Q: How can a small helical binder cover a patch of exposed hydrophobic side chains while also satisfying the charges and polar loop around it? That is the problem posed by this site on a thioredoxin family protein from Aquibacillus.

The target is: MREINVTQFEQVANQSLVFIFVHTPFCGTCKLARKMLETLEEVNDNYHFLTLNGAIAPTLLQQLKIKSVPCLLIIANGQVEQKIYSFESVTNIYHHLQSFTR

The starting minibinder, 76 residues long, is: SNKERRKRRIIAKRIRDYFSIFLPVLGSEKEAEEVTAVIAKEATELVEKAGAVDAAEIEEAFIPVFIKYIRKVKNR

In silico complex, binder last:
């Protein structure tokens, strides 16, 4: 998965569909959440997740109203369509994402 | 115990979830059942070896087994 900064976030957010995983180095649950998203990239070659380090982007996280990490942002045409905070399983996330990638 | 009952429920749900993912990839109910049974056996062995008891630990044991078998299916 490719790490982006705030400037790159603004560039990619206008795309038709983008998935951004927001994490921090201090997040104990982010490691497993990252593994889940990497697993989804193995299942379907059309899934591409970007990562954003929230520790260096506090203003952006406030503007996006991100309550906690880990968080998966689903952004369509410049609008945040969904924020996923629950990383229960690979299959739970997979089912969430199918409505966006069909 | 309550812990053991919850562990078994989590494992059973993961097995059902993996079956639902493999069925459309394989296009055969028989093949999906066979692959899921192998995943269930291998992942349960890792859960036991690791002493995993909660949902996060159980998922962590399942992920490497799932990746292994997804790759095998894609390479056939």
């Amino acid at each position: 998965m490719r790490e982006i900064n705030v400037t790159q976030f603004e560039q990619v957010a206008n795309q038709s569909l983008v998935f951004i995983f927001v994490h921090t180095p201090f997040c104990g649950t982010c490691k497993l959440a990252r593994k889940m998203l990497e697993t989804l990239e193995e299942v379907n070659d059309n899934y591409h997740f970007l990562t954003l380090n929230g520790a260096i982007a506090p203003t952006l996280l406030q503007q996006l109203k991100i309550k906690s990490v880990p968080c998966l942002l689903i952004i369509a045409n410049g609008q945040v369509e969904q924020k996923i905070y629950s990383f229960e399983s690979v299959t739970n996330i997979y089912h969430h994402l199918q409505s966006f990638t069909r | 115990s309550n812990k053991e009952r919850r562990k078994r429920r989590i494992i059973a749900k993961r097995i059902r979830d993996y079956f639902s993912i493999f069925l459309p990839v394989l296009g055969s109910e028989k093949e999906a059942e066979e692959v899921t049974a192998v995943i269930a056996k291998e992942a349960t062995e890792l859960v036991e070896k690791a002493g995993a008891v909660d949902a996060a630990e159980i998922e962590e044991a399942f992920i490497p087994v799932f990746i292994k078998y997804i790759r095998k299916v894609k390479n056939r």

A: Burying nonpolar surface is favorable, but polar groups stripped of water need new partners. The binder approaches this with its first and third helices. Every structure and binding outcome here is predicted, not measured.

Q: After S20E+V38E, does the binder bind the target more or less avidly?

A: More avidly, the prediction suggests. Binder S20, in helix 1, only grazes target H95, and E20 has no lasting contact. Binder position 38, in helix 2, has none before or after. The contacts don't explain the gain, but both mutations enter the parent sequence, against which variants are compared and from which they are made.

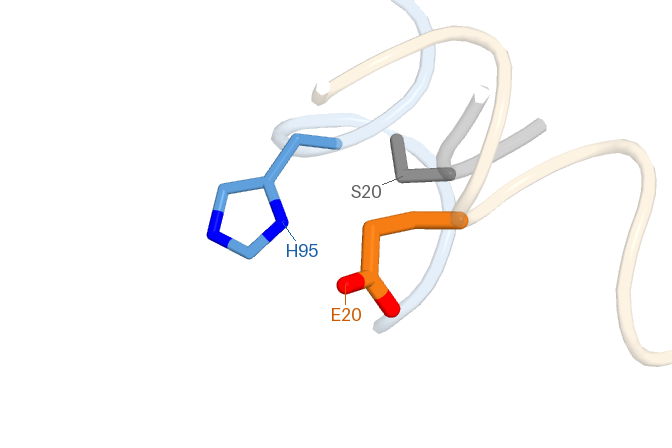
S20E near target H95, with the old side chain gray, the new one orange and the target residue blue. Only one of the repeated predictions is pictured each time, with dashes for its possible hydrogen bonds; the text follows the consensus of the predictions, so the two can differ.

Q: Does the E59L+I63W variant hold on to the target more tightly?

A: Seemingly not; its predicted grip loosens greatly. In helix 3, binder E59 lies against target M36 and S89 and hydrogen-bonds to the V90 backbone, while binder I63 meets target K35 and V90. In a shifted pose, both replacements touch target K35, the tryptophan also reaches target E38, and binder R14 and D17 lose their contacts. Leucine cannot make that hydrogen bond, and tryptophan may be too bulky.

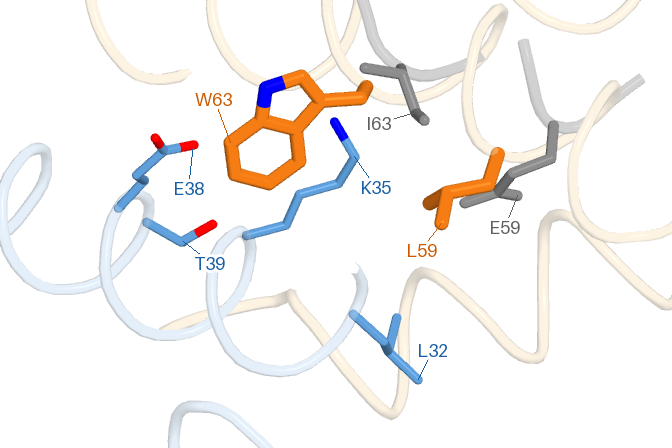
E59L+I63W, with the old binder overlaid on the new pose, near target L32, K35, E38 and T39.

Q: How's binding affected by E59N+I63G?

A: Very negatively, as modelled. No reliable binding arrangement emerges, so the new contacts are unknown. Asparagine is shorter than glutamate and may miss the target V90 backbone, while glycine removes the side chain that meets target K35 and V90 and tends to destabilize helices.

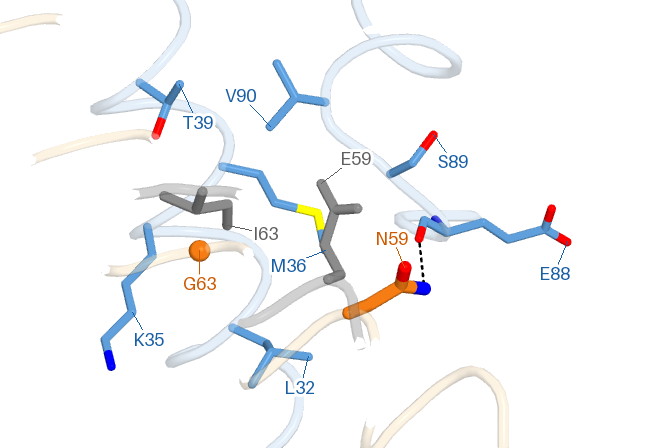
E59N+I63G near target K35, M36, S89 and V90.

Q: With I21L+F66P, is binding more or less avid?

A: Far less avid, by prediction, and the binder cannot be placed with confidence. In the parent sequence, I21 in helix 1 rests on target T91 and Y94, and F66 in helix 3 covers target T39, V43 and V90. Proline removes that aromatic surface and probably disrupts the helix, though the leucine may contribute too.

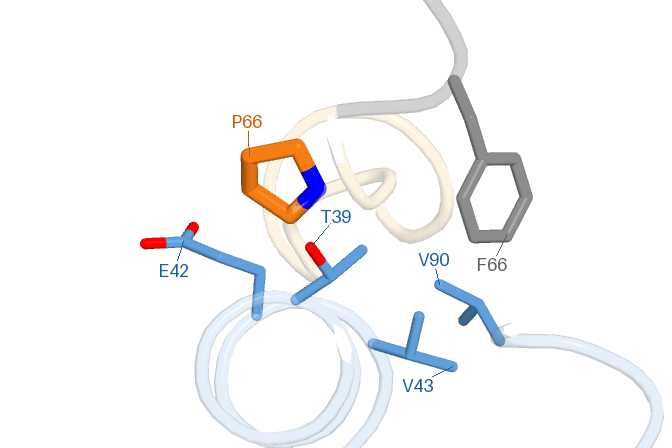
F66P, with the variant overlaid on the earlier pose, near target T39, E42, V43 and V90.

Q: Does Y18F+I63F hold the target more tightly?

A: Seemingly not; its computed grip is much looser. Binder Y18, in helix 1, sits against target T91, which F18 hardly reaches. Binder F63 keeps target K35 and V90 and adds L32, M36 and T39, but binder E60 loses target L32. Touching more residues need not help: the ring may crowd the site, or the missing tyrosine hydroxyl may matter.

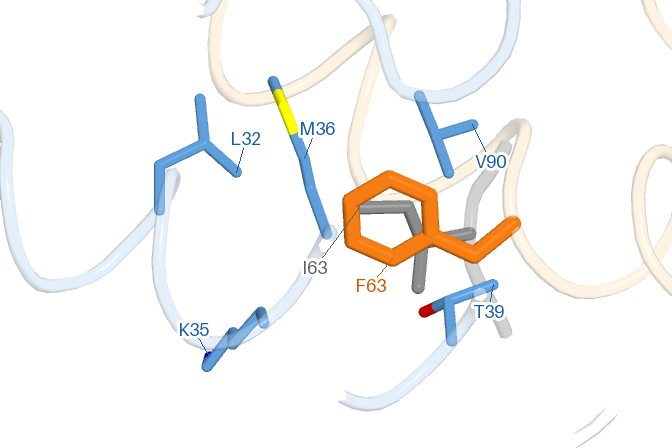
I63F among target L32, K35, M36, T39 and V90.

Q: How's binding affected by F19R+R71K?

A: Very negatively, in the prediction. Binder position 19, in helix 1, has no persistent target contact either way. In helix 3, K71 keeps the salt bridge that R71 makes to target E42, and binder Y18 gains target V90. These contacts leave the loss unexplained; perhaps F19 supports the binder's own fold.

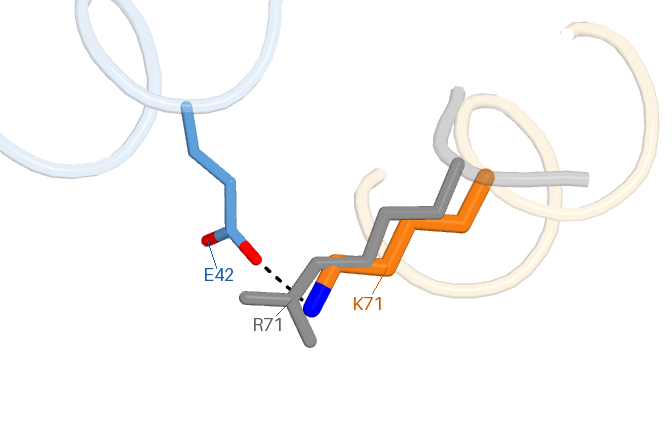
R71K beside target E42.

Q: After I21V+R71Y, does the binder bind more or less avidly?

A: Less avidly, it seems from the model. Binder V21 still meets target T91 and Y94. Binder Y71 trades the salt bridge with target E42 for a hydrogen bond to its backbone and contact with target V43. Binder D17 also loses its hydrogen bond to target T91, and binder K74 its salt bridge to target D45. Those lost polar pairings plausibly outweigh the additions.

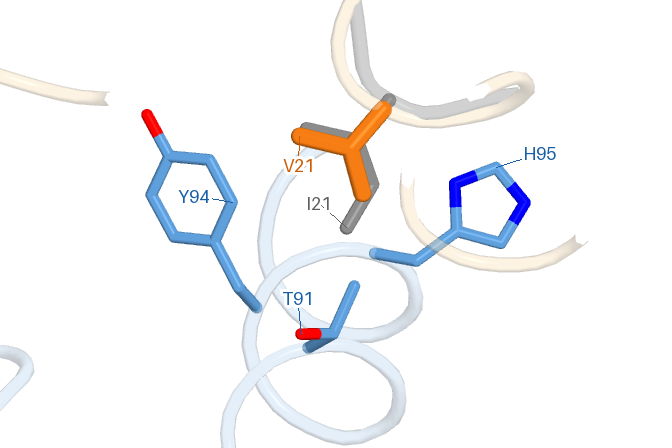
I21V, with the old binder overlaid on the new pose, near target T91, Y94 and H95.

Q: Does the K30E+E59D variant hold on more tightly?

A: Seemingly not; its predicted hold weakens sharply. Binder position 30, in helix 2, stays off the interface. Binder D59 only brushes target L32, M36 and E88, without the bond to the V90 backbone. Binder R14, D17 and Y18 lose interactions with target S89 or T91, despite new contacts elsewhere with target E42 and V43. Aspartate keeps the charge but is a methylene shorter, which suggests that reach matters.

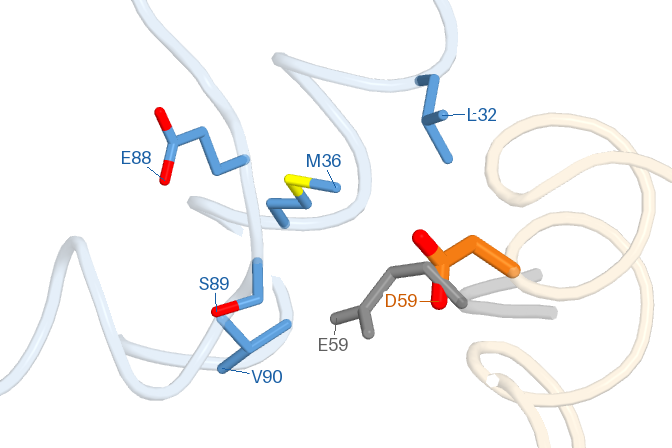
E59D near target L32, M36, E88, S89 and V90.

Q: How's binding affected by R14M+E59S?

A: Very negatively, by prediction, with no dependable pose. In the parent sequence, both R14, in helix 1, and E59 touch target S89. Methionine removes a charge beside that loop, and serine is probably too short to reach the target V90 backbone. Their effects cannot be separated.

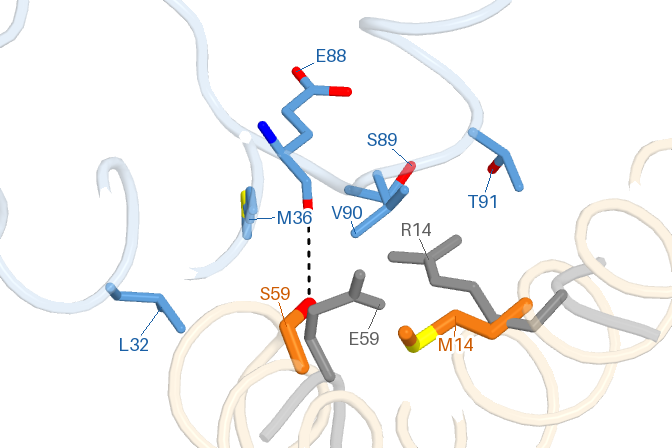
R14M+E59S near target M36, E88, S89 and V90.

Q: After D17Q+I21T, is binding more or less avid?

A: Much less avid, as computed. Binder D17, in helix 1, hydrogen-bonds to target T91, whereas Q17 only skims it. Binder T21 retains target T91 and Y94, but puts a hydroxyl where there was only hydrocarbon. Binder Y18 and F22 gain nonpolar contacts, while binder R14 loses target S89. The missing hydrogen bond and the added polarity could each be costly.

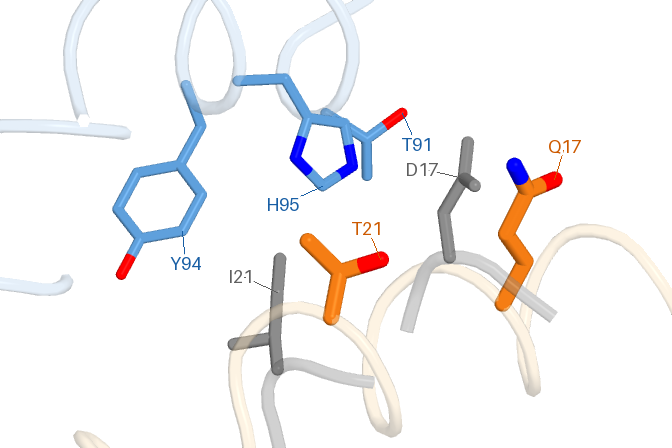
D17Q+I21T near target T91, Y94 and H95.

Q: Does D17T+I67L hold on to the target more tightly?

A: Seemingly yes, in the prediction. Binder T17 lies against target T91, Y94 and H95, hydrogen-bonding to H95 instead of T91. In helix 3, L67 keeps the isoleucine's contact with target T39 and adds E42. Leucine also generally favors helices more than isoleucine does. Either mutation could be responsible, and both join the parent sequence.

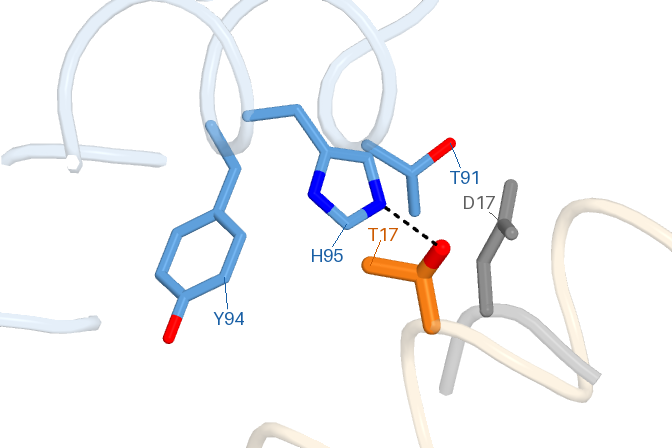
D17T beside target T91, Y94 and H95.

Q: How's binding affected by I63Q+I70K?

A: Very negatively, as modelled, and the binder's placement becomes uncertain. In helix 3, I63 contacts target K35 and V90, and I70 covers target V43. Putting an amide and a charge against those valines would probably cost hydration without supplying polar partners.

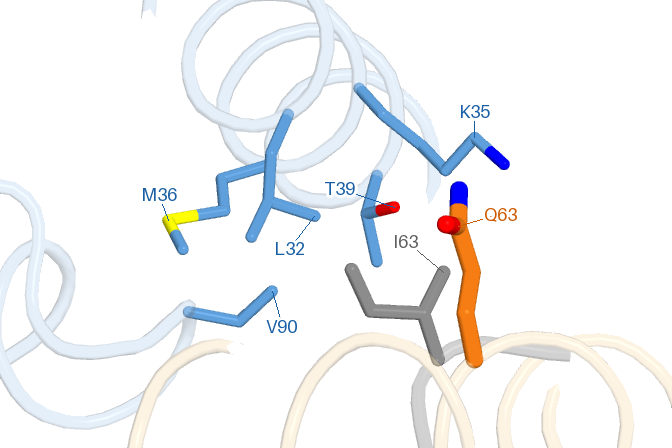
I63Q, with the variant overlaid on the earlier pose, near target K35, M36 and V90.

Q: After I21L+L67N, does it bind more or less avidly?

A: Far less avidly, the prediction suggests, with no trustworthy complex to inspect. In the parent sequence, I21 meets target Y94, and L67 meets target T39 and E42. Asparagine is polar and a poorer helix former, a plausible liability. However, I21L also appears in the earlier proline variant, so it cannot be assumed harmless.

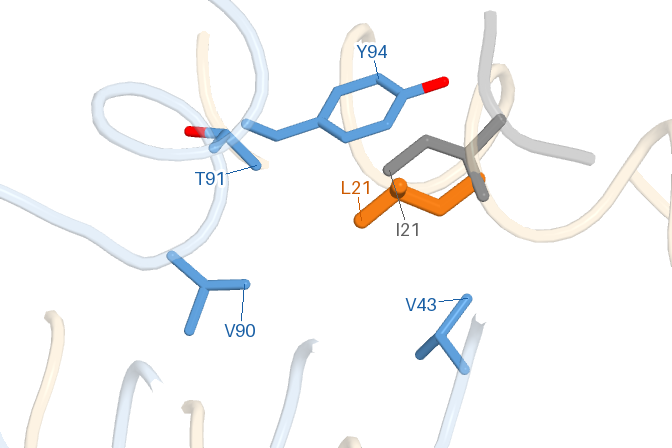
I21L near target V43, V90, T91 and Y94.

Q: Does the E59K+R71K variant grip more tightly?

A: Seemingly not; its modelled grip loosens, and it sits in a different pose. Binder position 59 leaves target M36, S89 and V90 for E42, while binder position 71 gives up its salt bridge to target E42 and rests on Y94. Reversing the charge at 59 may make the original arrangement unfavorable.

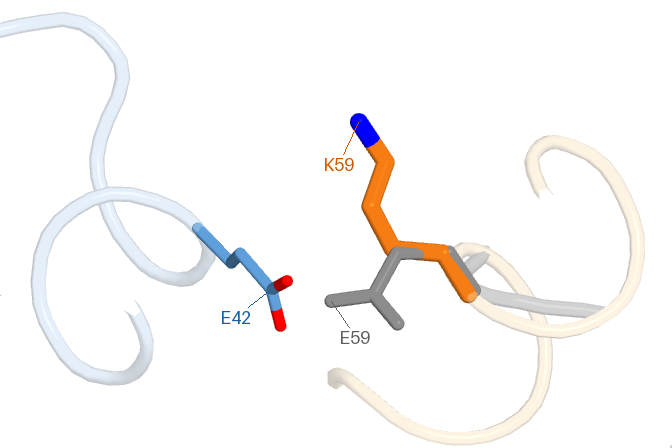
E59K, with the old binder overlaid on the new pose, beside target E42.

Q: How's binding affected by I63A+L67F?

A: Very negatively, according to the prediction, which finds no convincing pose. Alanine probably leaves a gap where binder I63 meets target K35 and V90. Phenylalanine, a helical turn away, may be too large for the space binder L67 occupies beside target T39 and E42.

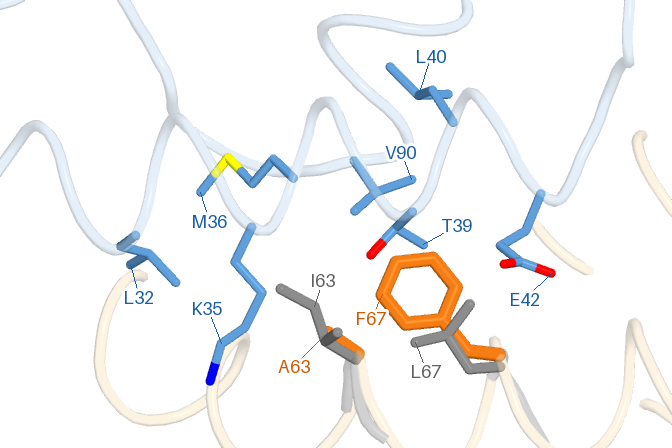
I63A+L67F near target K35, T39, E42 and V90.

Q: After R14K+T17D, is binding more or less avid?

A: More avid, it seems from the model. Binder R14 by now only grazes target E88, S89 and T91, and K14 just brushes S89. Binder D17 gives up the threonine's contacts with target Y94 and H95 but restores the hydrogen bond to T91. That bond may help, though the lysine's share is unknown. Both mutations are kept in the parent sequence.

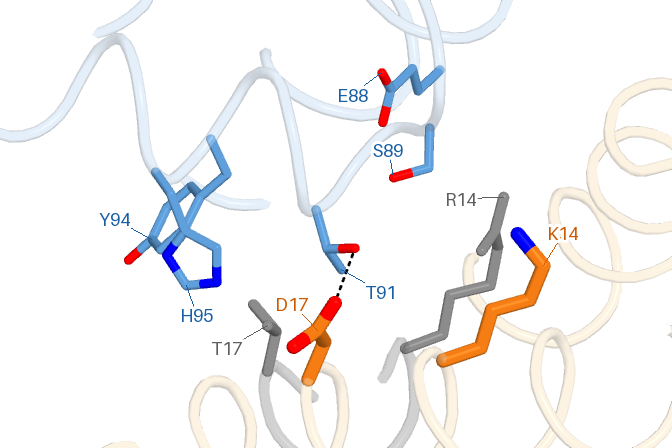
R14K+T17D near target E88, S89, T91, Y94 and H95.

Q: Does P24D+L67I hold on more tightly?

A: Seemingly not; its predicted grip slackens. Binder P24, in helix 1, has no stable target contact, whereas D24 hydrogen-bonds to target Y94 and Q98. Binder I67 keeps target T39 but loses E42, while binder I21 and R71 gain packing. Losing the leucine may matter, or the new hydrogen bonds may not repay the cost of taking water from aspartate.

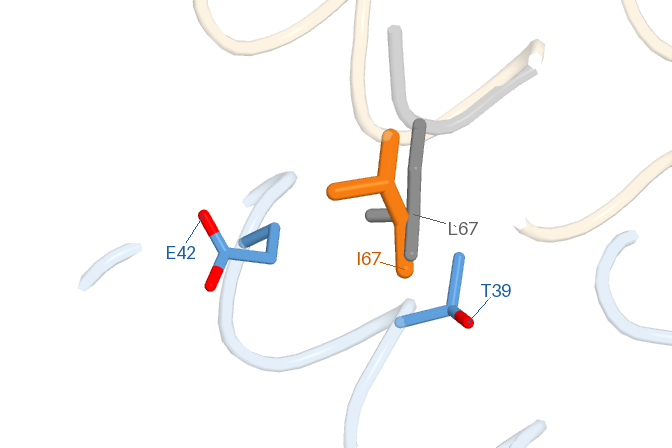
L67I beside target T39 and E42.

Q: Which design comes out best overall?

A: The one carrying R14K+S20E+V38E+I67L, with position 17 back at aspartate. It is predicted to bind far better than the start, with a confidently modelled interface.

Its sequence is: SNKERRKRRIIAKKIRDYFEIFLPVLGSEKEAEEVTAEIAKEATELVEKAGAVDAAEIEEAFIPVFLKYIRKVKNR

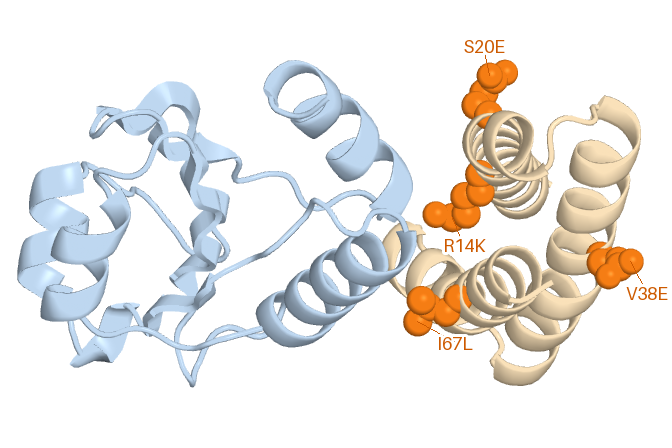
The whole final complex, with the target pale blue, the binder pale orange and side chains that differ from the start as orange spheres.

Q: What does this target want from a binder?

A: The predictions favor a nonpolar face on helix 3: I63 against target K35 and V90, F66 against target T39 and V43, L67 against target T39 and E42, and I70 against target V43. At one end, they favor glutamate at binder position 59, long enough to hydrogen-bond to the target V90 backbone. At the other, binder R71 and K74 pair with target E42 and D45. On helix 1, binder D17 and Y18 engage target T91, and nonpolar I21 meets target Y94.

They disfavor variants that replace binder E59, make position 63 larger, smaller or polar, or put proline or polar side chains into the nonpolar face. Because the mutations come in pairs, each preference for a single position remains an inference.